# Antibody mutations against a TonB C-terminal domain

The starting design is an antibody Fv modelled on a TonB C-terminal domain-containing protein from Helicobacteraceae.

Target: MGEEEQEFLEDNLRTIGAITQRYLKYPSIAGQLGQEGINAVEFYLHPNGDISDLRLIRSVGYTLLDKNSLKTIEVAYKDYPRPKTKTKIRIKVYYKIYGR

Starting design: VH: EVQLQESGPSLVKPSQTLSLTCSVTGDSVGSDFWSWIRKFPGNKLEYMGYIASDGSTLYHPSLKSRISITRDTSKNQHYLQLSSVTTEDTATYYCANLDRDYWGEGTLVTVSA VL: DIVLTQSPATLSVTPGDSVSLSCRASQSISVYLHWYQQKSHESPRLLIKYASTLMSGIPSRFSGSGSGTDFTLSINSVETEDFGMYFCQQDYDDLYTFGGGTKLEIK

The predicted pose of the binder on its target:
Amino acid sequence: MGEEEQEFLEDNLRTIGAITQRYLKYPSIAGQLGQEGINAVEFYLHPNGDISDLRLIRSVGYTLLDKNSLKTIEVAYKDYPRPKTKTKIRIKVYYKIYGR
Amino acid sequence: EVQLQESGPSLVKPSQTLSLTCSVTGDSVGSDFWSWIRKFPGNKLEYMGYIASDGSTLYHPSLKSRISITRDTSKNQHYLQLSSVTTEDTATYYCANLDRDYWGEGTLVTVSA
Amino acid sequence: DIVLTQSPATLSVTPGDSVSLSCRASQSISVYLHWYQQKSHESPRLLIKYASTLMSGIPSRFSGSGSGTDFTLSINSVETEDFGMYFCQQDYDDLYTFGGGTKLEIK
């Protein structure tokens, strides 16, 4: 990992996580079924703000939640800060049912 | 590469059960969402429902009493059954994975006495 | 159900015209709105995902905009190959729904 890529991650990964969390919604059927857990996704973020190679790198074991994490990135990435060089991003996504 | 192919009868009589098969190659039926969509005369599309990797199903509420989507992972196929058909069920039936933009070629099913 | 209402039902144009197709949702669906093209005797093809993201291989004359309840597909300088049906589709809800479609036809 290059110096520019590492500097971008150190400066921006929390912001990217917060933006992703802002777009995250719980799939209604997954919530009704009590599905919870953590999955992880990976993609490249480009200087022009586009993403590529979006994929699931850790499944939570529920297809609805795994699919929702990938969809969330597809919606959220346009608000991410832009790196100087193509940068690999890895995000864990947490699904927990609170207050019910 | 993923390919989807619908098969089944093209003519069904009213009150019978419409049964279609979707054969999938290049991916596993047990690993994703597999849907049925139909296109009526007049070019209207209706999402009928899906079967998910965990075997759970979701059906359009208007079809819920008549529809069944099942699968056989050993044959890599999923199936549509629609009972008590009427002429209003005449349509081109597609199997699909909408999230990946995979579609079968579609099969016209005519419901006629 | 989330109802998607497309207008107009039919749009008659000459090649070279620029057009806009409307899709309105019965509730906010954020940007979870997708546009499909279906030509005669073909299966639907995804043009635009998540309101504005052009799919690979789709000509740049196609673009999408909107969020919430109002969405637009634009075609800048219609070509003869663009005639056919256009559908919007939402996946905000687990029950996917399609719009009623817009037929783009030659004048």
């Amino acid at each position: 990992m290059g110096e520019e890529e590492q500097e971008f991650l150190e400066d921006n990964l929390r912001t990217i996580g917060a933006i992703t969390q802002r777009y995250l919604k719980y799939p209604s059927i997954a919530g009704q079924l009590g599905q919870e857990g953590i999955n992880a996704v990976e993609f490249y973020l480009h200087p022009n703000g586009d993403i590529s190679d979006l994929r699931l790198i850790r499944s939570v074991g529920y297809t609805l939640l795994d699919k929702n994490s990938l969809k969330t990135i597809e919606v959220a990435y346009k608000d991410y800060p832009r790196p100087k060089t193509k940068t690999k991003i890895r995000i864990k996504v947490y699904y927990k049912i609170y207050g019910r | 590469e993923v390919q989807l192919q619908e098969s089944g009868p093209s003519l069904v009589k009213p009150s019978q059960t419409l049964s279609l098969t979707c054969s999938v190659t290049g991916d596993s039926v047990g690993s994703d969402f597999w849907s049925w969509i139909r296109k009526f005369p007049g070019n209207k599309l209706e999402y009928m429902g899906y079967i998910a990797s965990d075997g759970s199903t979701l059906y359009h509420p208007s079809l819920k009493s008549r529809i069944s989507i099942t699968r056989d992972t050993s044959k890599n196929q999923h199936y549509l059954q629609l009972s008590s058909v009427t002429t209003e069920d005449t349509a081109t039936y597609y199997c699909a994975n909408l999230d990946r933009d995979y579609w079968g070629e579609g099969t016209l099913v005519t419901v006629s006495a | 159900d989330i109802v998607l209402t497309q207008s107009p039902a039919t749009l008659s144009v000459t090649p070279g015209d620029s057009v806009s197709l409307s899709c309105r949702a019965s509730q906010s669906i954020s940007v979870y709105l997708h546009w499909y093209q279906q030509k005669s005797h073909e299966s639907p093809r995804l043009l635009i995902k998540y309101a504005s993201t052009l799919m690979s291989g789709i000509p740049s004359r196609f673009s999408g905009s909107g969020s919430g309840t109002d969405f637009t597909l634009s075609i800048n300088s219609v070509e003869t190959e663009d005639f056919g049906m256009y559908f919007c589709q939402q996946d905000y809800d687990d029950l996917y729904t399609f719009g009623g479609g817009t037929k783009l036809e030659i004048k």

Heavy-chain residues carry the prefix H:, light-chain residues L:, and target residues none; numbering is sequential along each chain. All structures are predictions, and each outcome comes from comparing modelled interfaces rather than from measurement.

The Fv sits across a largely helical, lysine-rich surface. H:Phe33 rests on Thr63 and Lys67, while H:Asp99 and L:Asp91 form salt bridges with Lys67 and Lys71. Light CDR1 and CDR2 cover Val75, with CDR2 extending to Glu74 and Lys78, and light CDR3 reaches Lys25 and Ile29. Each variant is compared with the parent, the best design so far.

## Glycine in place of H:Ser53, tyrosine in place of L:Ser52

What follows from changing a serine in each CDR2?

Result: Predicted affinity is essentially unchanged, and the parent stays. L:Tyr52 only grazes Lys78, losing serine's hydrogen bond, and H:Gly53 brushes Thr63. New salt bridges from H:Asp32 to Lys67 and H:Asp99 to Lys71 may compensate.

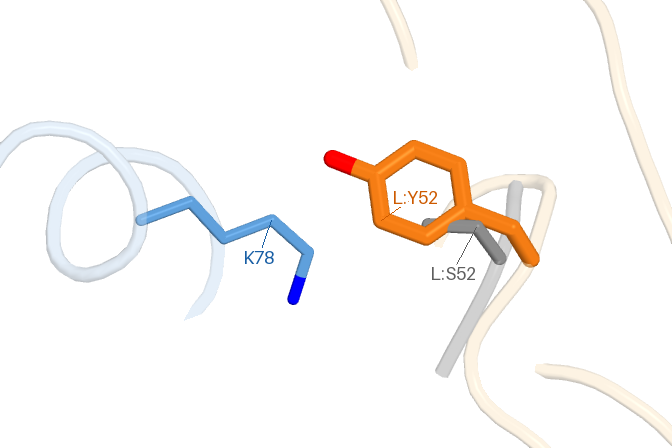
Tyrosine in place of L:Ser52 near Lys78, with the old side chain gray, the new orange and target residues blue. In every panel, a dashed line is a polar contact in that particular model; the text counts only contacts that most of the models share.

## Arginine in place of L:Tyr50, glutamate in place of L:Asp94

How do these mutations in light CDR2 and CDR3 fare?

Result: Predicted affinity decreases sharply, so neither is kept. L:Arg50 forms a salt bridge with Glu74 but gives up tyrosine's packing on Val75. L:Glu94 reaches Pro27, Leu64 and the Ser28 backbone. A charged group may be a poor substitute for a ring against nonpolar Val75.

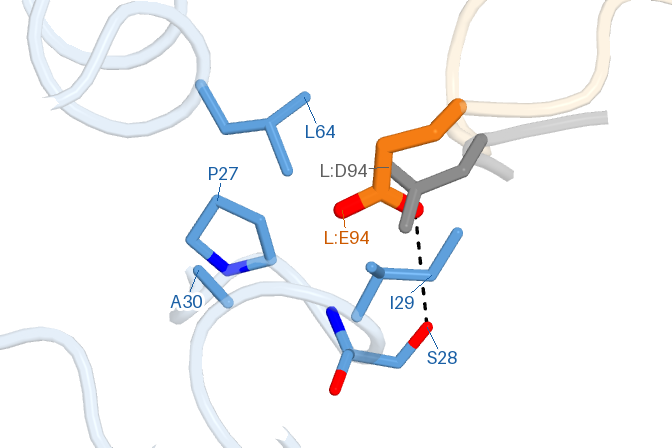
Glutamate in place of L:Asp94, with Pro27, Ser28, Ile29 and Leu64.

## Aspartate in place of H:Ser31, glycine in place of H:Asp101

What if heavy CDR1 gains an acid and heavy CDR3 loses one?

Result: The parent remains, as predicted affinity holds level. Neither original residue steadily touches the target, and afterwards only H:Asp31 skims Lys67. Both positions seem peripheral in this pose.

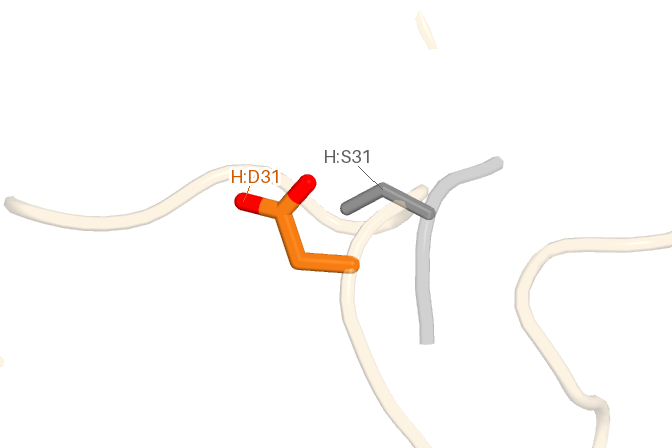
Aspartate in place of H:Ser31, with no target residue close enough to draw.

## Tyrosine in place of L:Lys49, tyrosine in place of L:Asp93

What do rings do in the light framework and CDR3?

Result: The pair is predicted to diminish binding greatly and is dropped. The variant cannot be placed reliably, so its contacts are unknown. Tyrosine cannot reproduce the salt bridge from L:Lys49 to Glu74, a plausible cost, whereas L:Asp93 only grazes Ser28 in the parent.

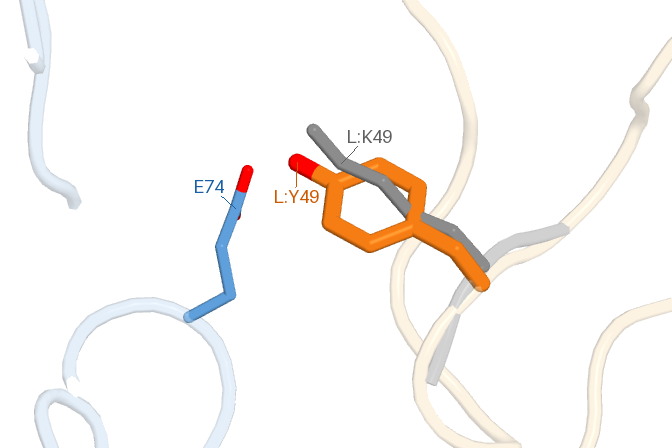
Tyrosine in place of L:Lys49 near Glu74, overlaid on the parent's pose.

## Tryptophan in place of L:Tyr92, glutamate in place of L:Asp93

What comes of enlarging two neighbours in light CDR3?

Result: Predicted affinity increases, and this variant becomes the parent. L:Trp92 preserves the backbone hydrogen bond and packing with Lys25, offering a broader ring to lysine's hydrocarbon stem. The longer L:Glu93 turns a glancing contact with Ser28 into a hydrogen bond. Either or both could be responsible.

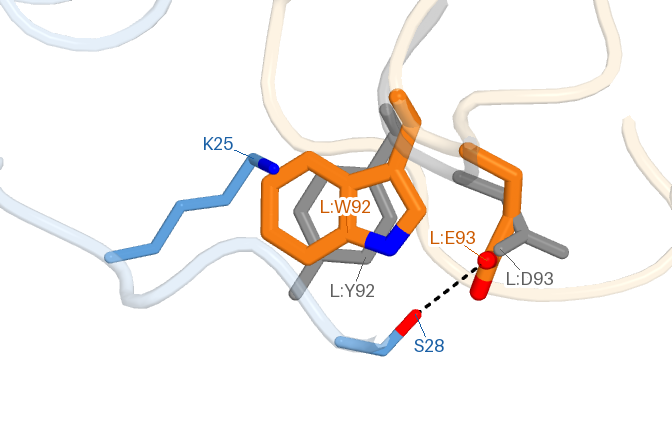
Tryptophan in place of L:Tyr92 and glutamate in place of L:Asp93, with Lys25 and Ser28.

## Aspartate in place of H:Ser53, phenylalanine in place of L:Tyr32

What happens when heavy CDR2 gains a charge and light CDR1 loses a hydroxyl?

Result: Predicted affinity is much lower, and the parent stands. H:Asp53 retains the hydrogen bond that serine makes to Thr63 in this parent. L:Phe32 stays on Lys71 and Val75 but leaves Lys25, and L:Tyr96 loses its hydrogen bond to Lys67. These modest shifts do not readily explain so large a drop.

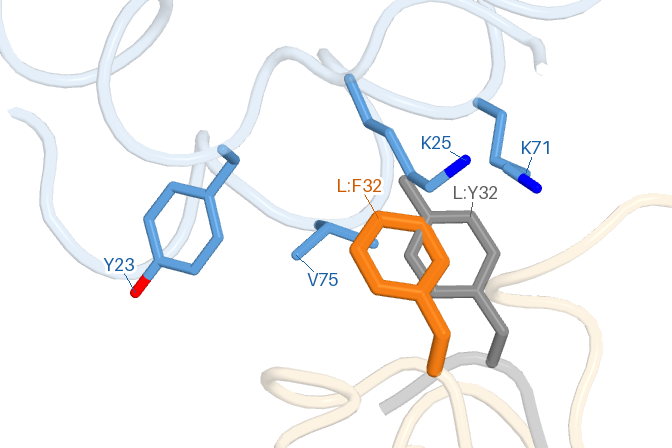
Phenylalanine in place of L:Tyr32, with Tyr23, Lys25, Lys71 and Val75.

## Methionine in place of H:Phe33, alanine in place of L:Tyr50

How does the design respond to replacing rings in heavy CDR1 and light CDR2?

Result: Predicted affinity decreases steeply; both mutations are discarded. No trustworthy pose emerges. In the parent, H:Phe33 covers Thr63, Leu64 and Lys67, and L:Tyr50 covers Glu74 and Val75. Alanine cannot fill a ring's space, and this second setback involving L:Tyr50 suggests that its packing matters.

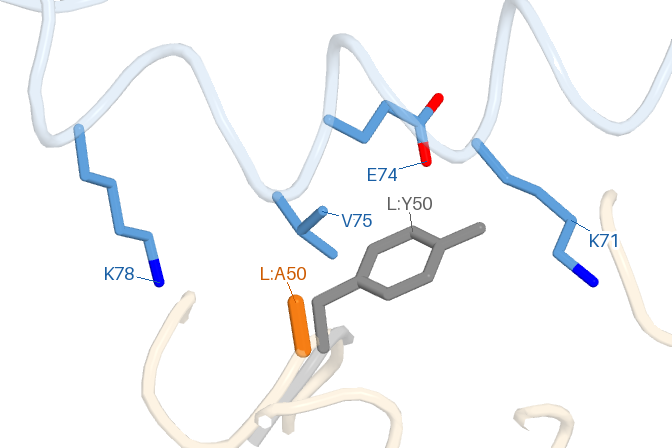
Alanine in place of L:Tyr50, with Lys71, Glu74, Val75 and Lys78.

## Tyrosine in place of H:Ser53, arginine in place of L:Trp92

What is the effect of a ring in heavy CDR2 and a base in light CDR3?

Result: Predicted affinity is lower, leaving the parent in place. H:Tyr53 lies against Thr63 and hydrogen-bonds to Asp66. L:Arg92, however, loses the backbone hydrogen bond to Lys25 and brings positive charge beside it, which probably causes repulsion. The salt bridge from L:Asp91 to Lys71 also disappears.

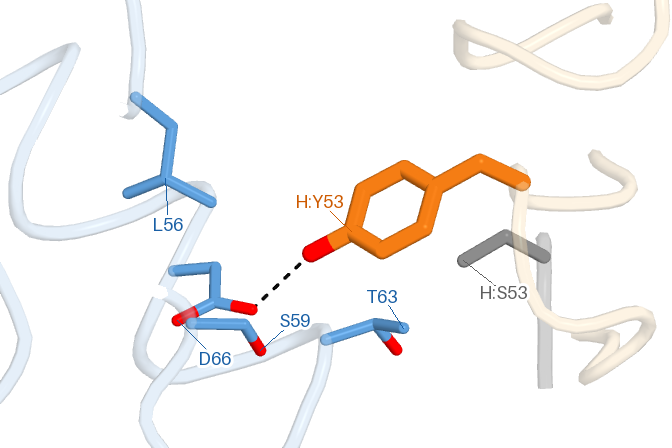
Tyrosine in place of H:Ser53, with Leu56, Ser59, Thr63 and Asp66.

## Serine in place of H:Leu58, asparagine in place of L:Tyr96

How do smaller polar residues fare in heavy CDR2 and light CDR3?

Result: They are predicted to diminish binding severely and are not retained. H:Ser58 hardly reaches Ile29, where leucine provides hydrophobic packing. L:Asn96 loses tyrosine's hydrogen bond to Lys67 and makes no lasting contact. Both side chains may simply be too short.

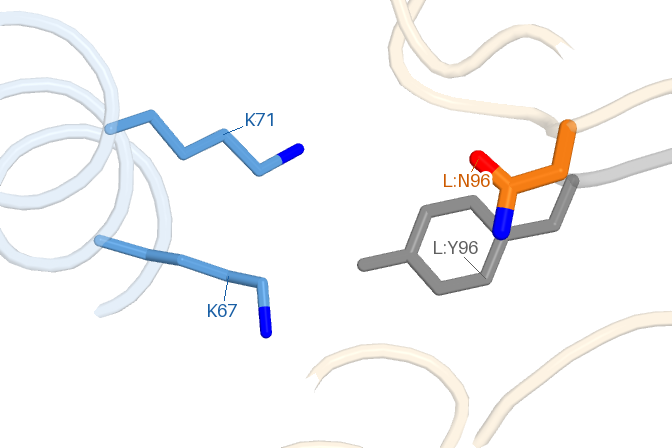
Asparagine in place of L:Tyr96, with Lys67 and Lys71.

## Valine in place of H:Phe33, asparagine in place of L:Ser52

What do these mutations in heavy CDR1 and light CDR2 bring?

Result: Predicted affinity barely moves, so the parent is kept. H:Val33 only brushes Thr63 and Lys67, while L:Asn52 maintains the hydrogen bond to Lys78. H:Asp32 gains a salt bridge to Lys67, and L:Asp94 hydrogen-bonds to the Ser28 and Ile29 backbone, perhaps offsetting the lost packing.

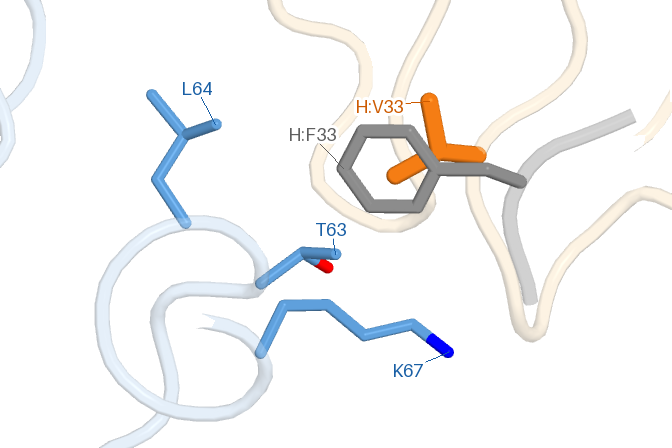
Valine in place of H:Phe33, with Thr63, Leu64 and Lys67.

## Glycine in place of H:Asp99, aspartate in place of L:Thr53

What if an acid leaves heavy CDR3 and another appears in light CDR2?

Result: Predicted affinity is about the same, and the parent carries on. H:Gly99 forfeits the salt bridge to Lys67, while L:Asp53 converts a hydrogen bond with Lys78 into a salt bridge. The two effects may cancel.

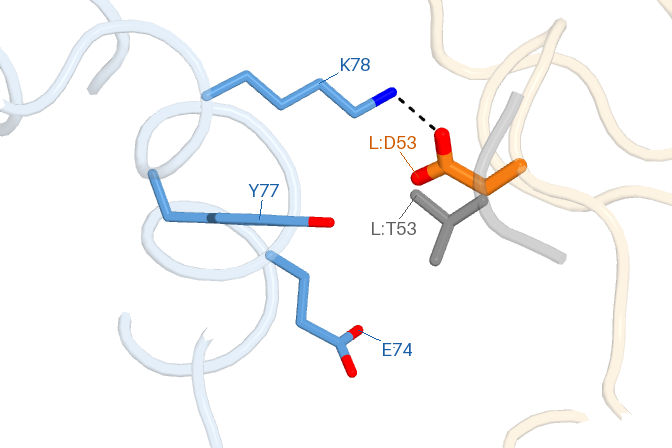
Aspartate in place of L:Thr53, with Glu74, Tyr77 and Lys78.

## Aspartate in place of H:Ser53, glutamate in place of L:Asp94

How do these heavy CDR2 and light CDR3 mutations behave together?

Result: The combination is predicted to boost binding and becomes the parent. L:Asp94 rests on Ile29, whereas the longer glutamate also lies against Pro27 and Leu64 and hydrogen-bonds to the Ser28 and Ile29 backbone. H:Asp53 merely grazes Thr63, so glutamate looks the likelier contributor, though H:Asp32 also gains a salt bridge to Lys67.

Each mutation appears earlier in a variant with much lower predicted affinity, which points to their partners there, L:Arg50 and L:Phe32, as the likely liabilities.

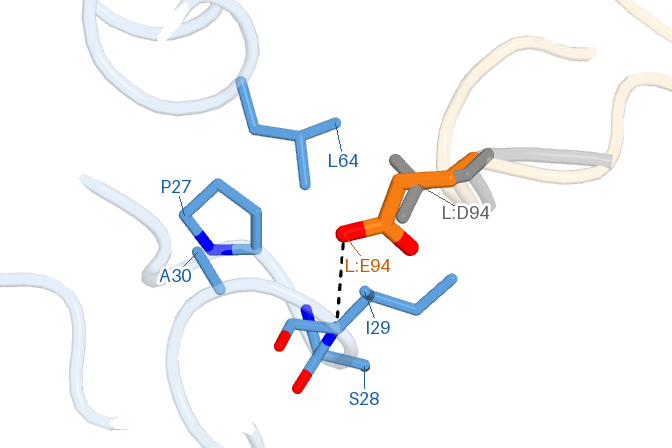
Glutamate in place of L:Asp94, with Pro27, Ser28, Ile29 and Leu64.

## Glycine in place of H:Ser31, leucine in place of H:Asp54

What follows from replacing polar side chains in heavy CDR1 and CDR2?

Result: Predicted affinity is far lower, and neither mutation survives. H:Asp54 sits against Thr63 with hydrogen bonds involving both backbones; leucine loses this and just touches Gly61. Position H:31 makes only faint contacts either way, so the lost Thr63 bonding is the likelier cause.

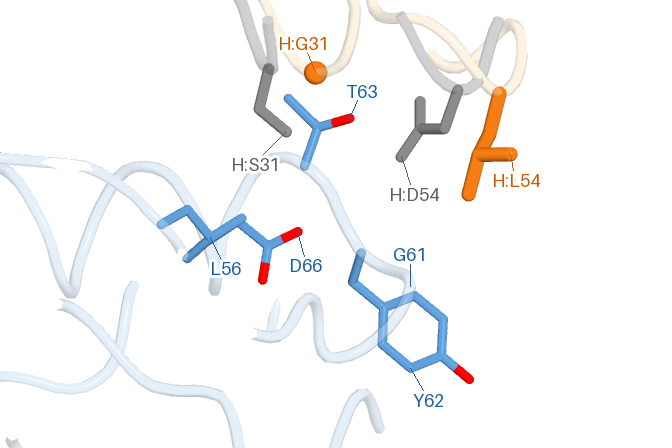
Leucine in place of H:Asp54 and glycine in place of H:Ser31, with Gly61, Thr63 and Asp66.

## Arginine in place of L:Trp92, aspartate in place of L:Glu94

How does light CDR3 respond to this pairing?

Result: Predicted affinity decreases heavily, so the parent holds. L:Arg92 again sets like charge beside Lys25. L:Asp94 still touches Ile29 and Leu64 but loses Pro27 and the hydrogen bonds to the target backbone. Repulsion and shorter reach probably add up.

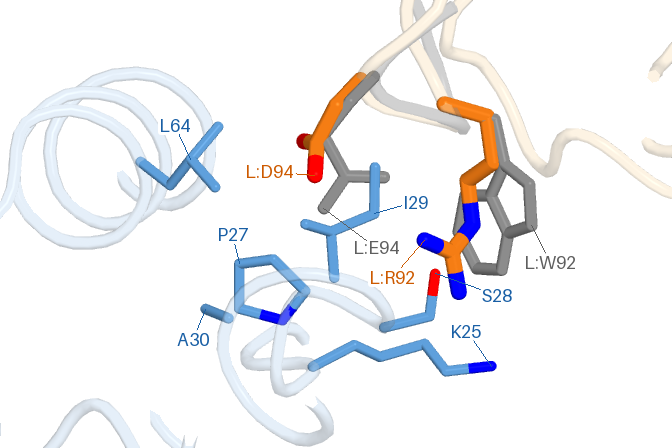
Aspartate in place of L:Glu94 and arginine in place of L:Trp92, with Lys25, Pro27, Ser28 and Ile29.

## Leucine in place of L:Tyr32, arginine in place of L:Lys49

What do these mutations in light CDR1 and the framework do?

Result: They are predicted to diminish binding markedly and are set aside. L:Leu32 contacts Lys71 instead of Val75. L:Arg49 keeps the positive charge yet loses the salt bridge to Glu74, suggesting that geometry matters as well as charge. Their shares of the loss cannot be separated.

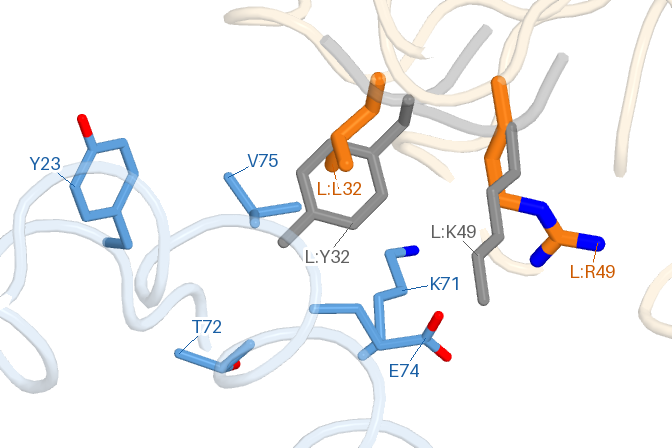
Leucine in place of L:Tyr32 and arginine in place of L:Lys49, with Lys71, Glu74 and Val75.

## Tyrosine in place of L:Thr53, aspartate in place of L:Glu94

What if light CDR2 gains a ring while a CDR3 acid shortens?

Result: The parent stays, because predicted affinity is substantially lower. L:Tyr53 leans on Lys78 without hydrogen-bonding, and L:Ser52 loses its bond to that lysine too. L:Asp94 only skims Pro27, Ile29 and Leu64. Both ends of the light-chain interface appear to loosen.

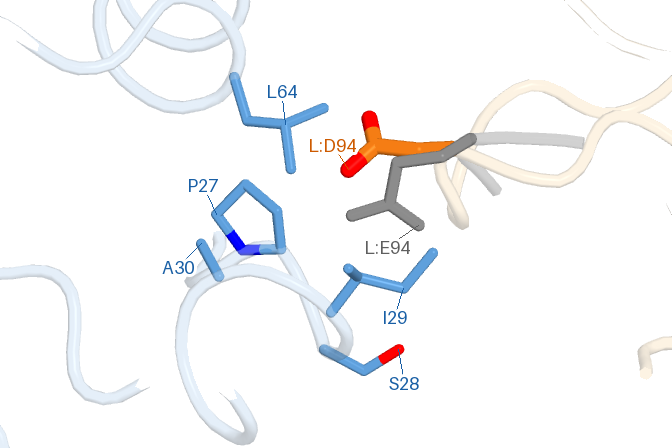
Aspartate in place of L:Glu94, with Pro27, Ser28, Ile29 and Leu64.

## Proline in place of H:Asp32, asparagine in place of H:Asp54

What comes of neutralizing acids in heavy CDR1 and CDR2?

Result: Predicted affinity decreases, and the parent is retained. H:Pro32 loses the salt bridge to Lys67. H:Asn54, although shaped like aspartate, loses the hydrogen bonds with Thr63, hinting that the carboxylate helps hold this loop against the target.

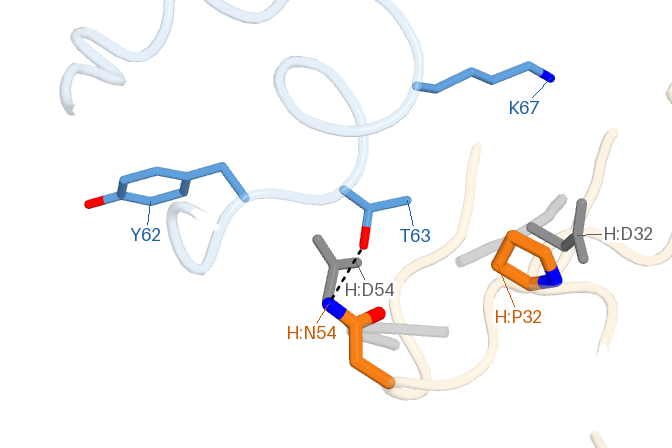
Asparagine in place of H:Asp54 and proline in place of H:Asp32, with Tyr62, Thr63 and Lys67.

## The final design and what the target favors

The best design carries H:Asp53, L:Trp92, L:Glu93 and L:Glu94. Its interface is modelled with confidence, and its predicted affinity is far higher than the starting design's.

Final design: VH: EVQLQESGPSLVKPSQTLSLTCSVTGDSVGSDFWSWIRKFPGNKLEYMGYIADDGSTLYHPSLKSRISITRDTSKNQHYLQLSSVTTEDTATYYCANLDRDYWGEGTLVTVSA VL: DIVLTQSPATLSVTPGDSVSLSCRASQSISVYLHWYQQKSHESPRLLIKYASTLMSGIPSRFSGSGSGTDFTLSINSVETEDFGMYFCQQDWEELYTFGGGTKLEIK

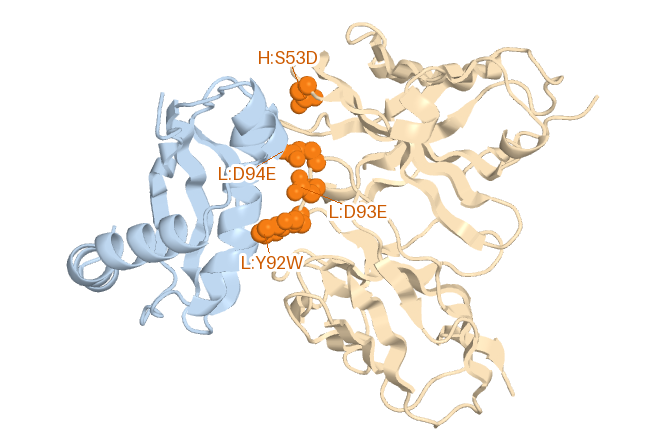
The final complex, target pale blue and binder pale orange, with side chains that differ from the start as orange spheres.

Because mutations come in pairs, preferences at single positions are inferences. In light CDR3, the predictions favor a broad aromatic at L:92 against Lys25, and glutamates at L:93 and L:94 long enough to reach Ser28 and the backbone around Ile29. They favor tyrosines at L:32 and L:50 over Val75, tyrosine at L:96 near Lys67 and Lys71, and hydrophobic leucine at H:58 against Ile29.

The favored polar partners are lysine at L:49 for Glu74, aspartate at H:54 for Thr63, and a small hydrogen-bonding or acidic residue at L:53 for Lys78. Acids at H:32, H:99 and L:91 complement Lys67 and Lys71, although losing H:Asp99 is tolerated alongside L:Asp53. H:33 and L:52 allow some variation.

The predictions disfavor positive charge beside Lys25, removing the rings over Val75, and giving up the hydrogen bonds with Thr63 at H:54. Even conservative mutations call for care, since reach and shape seem to count as much as charge.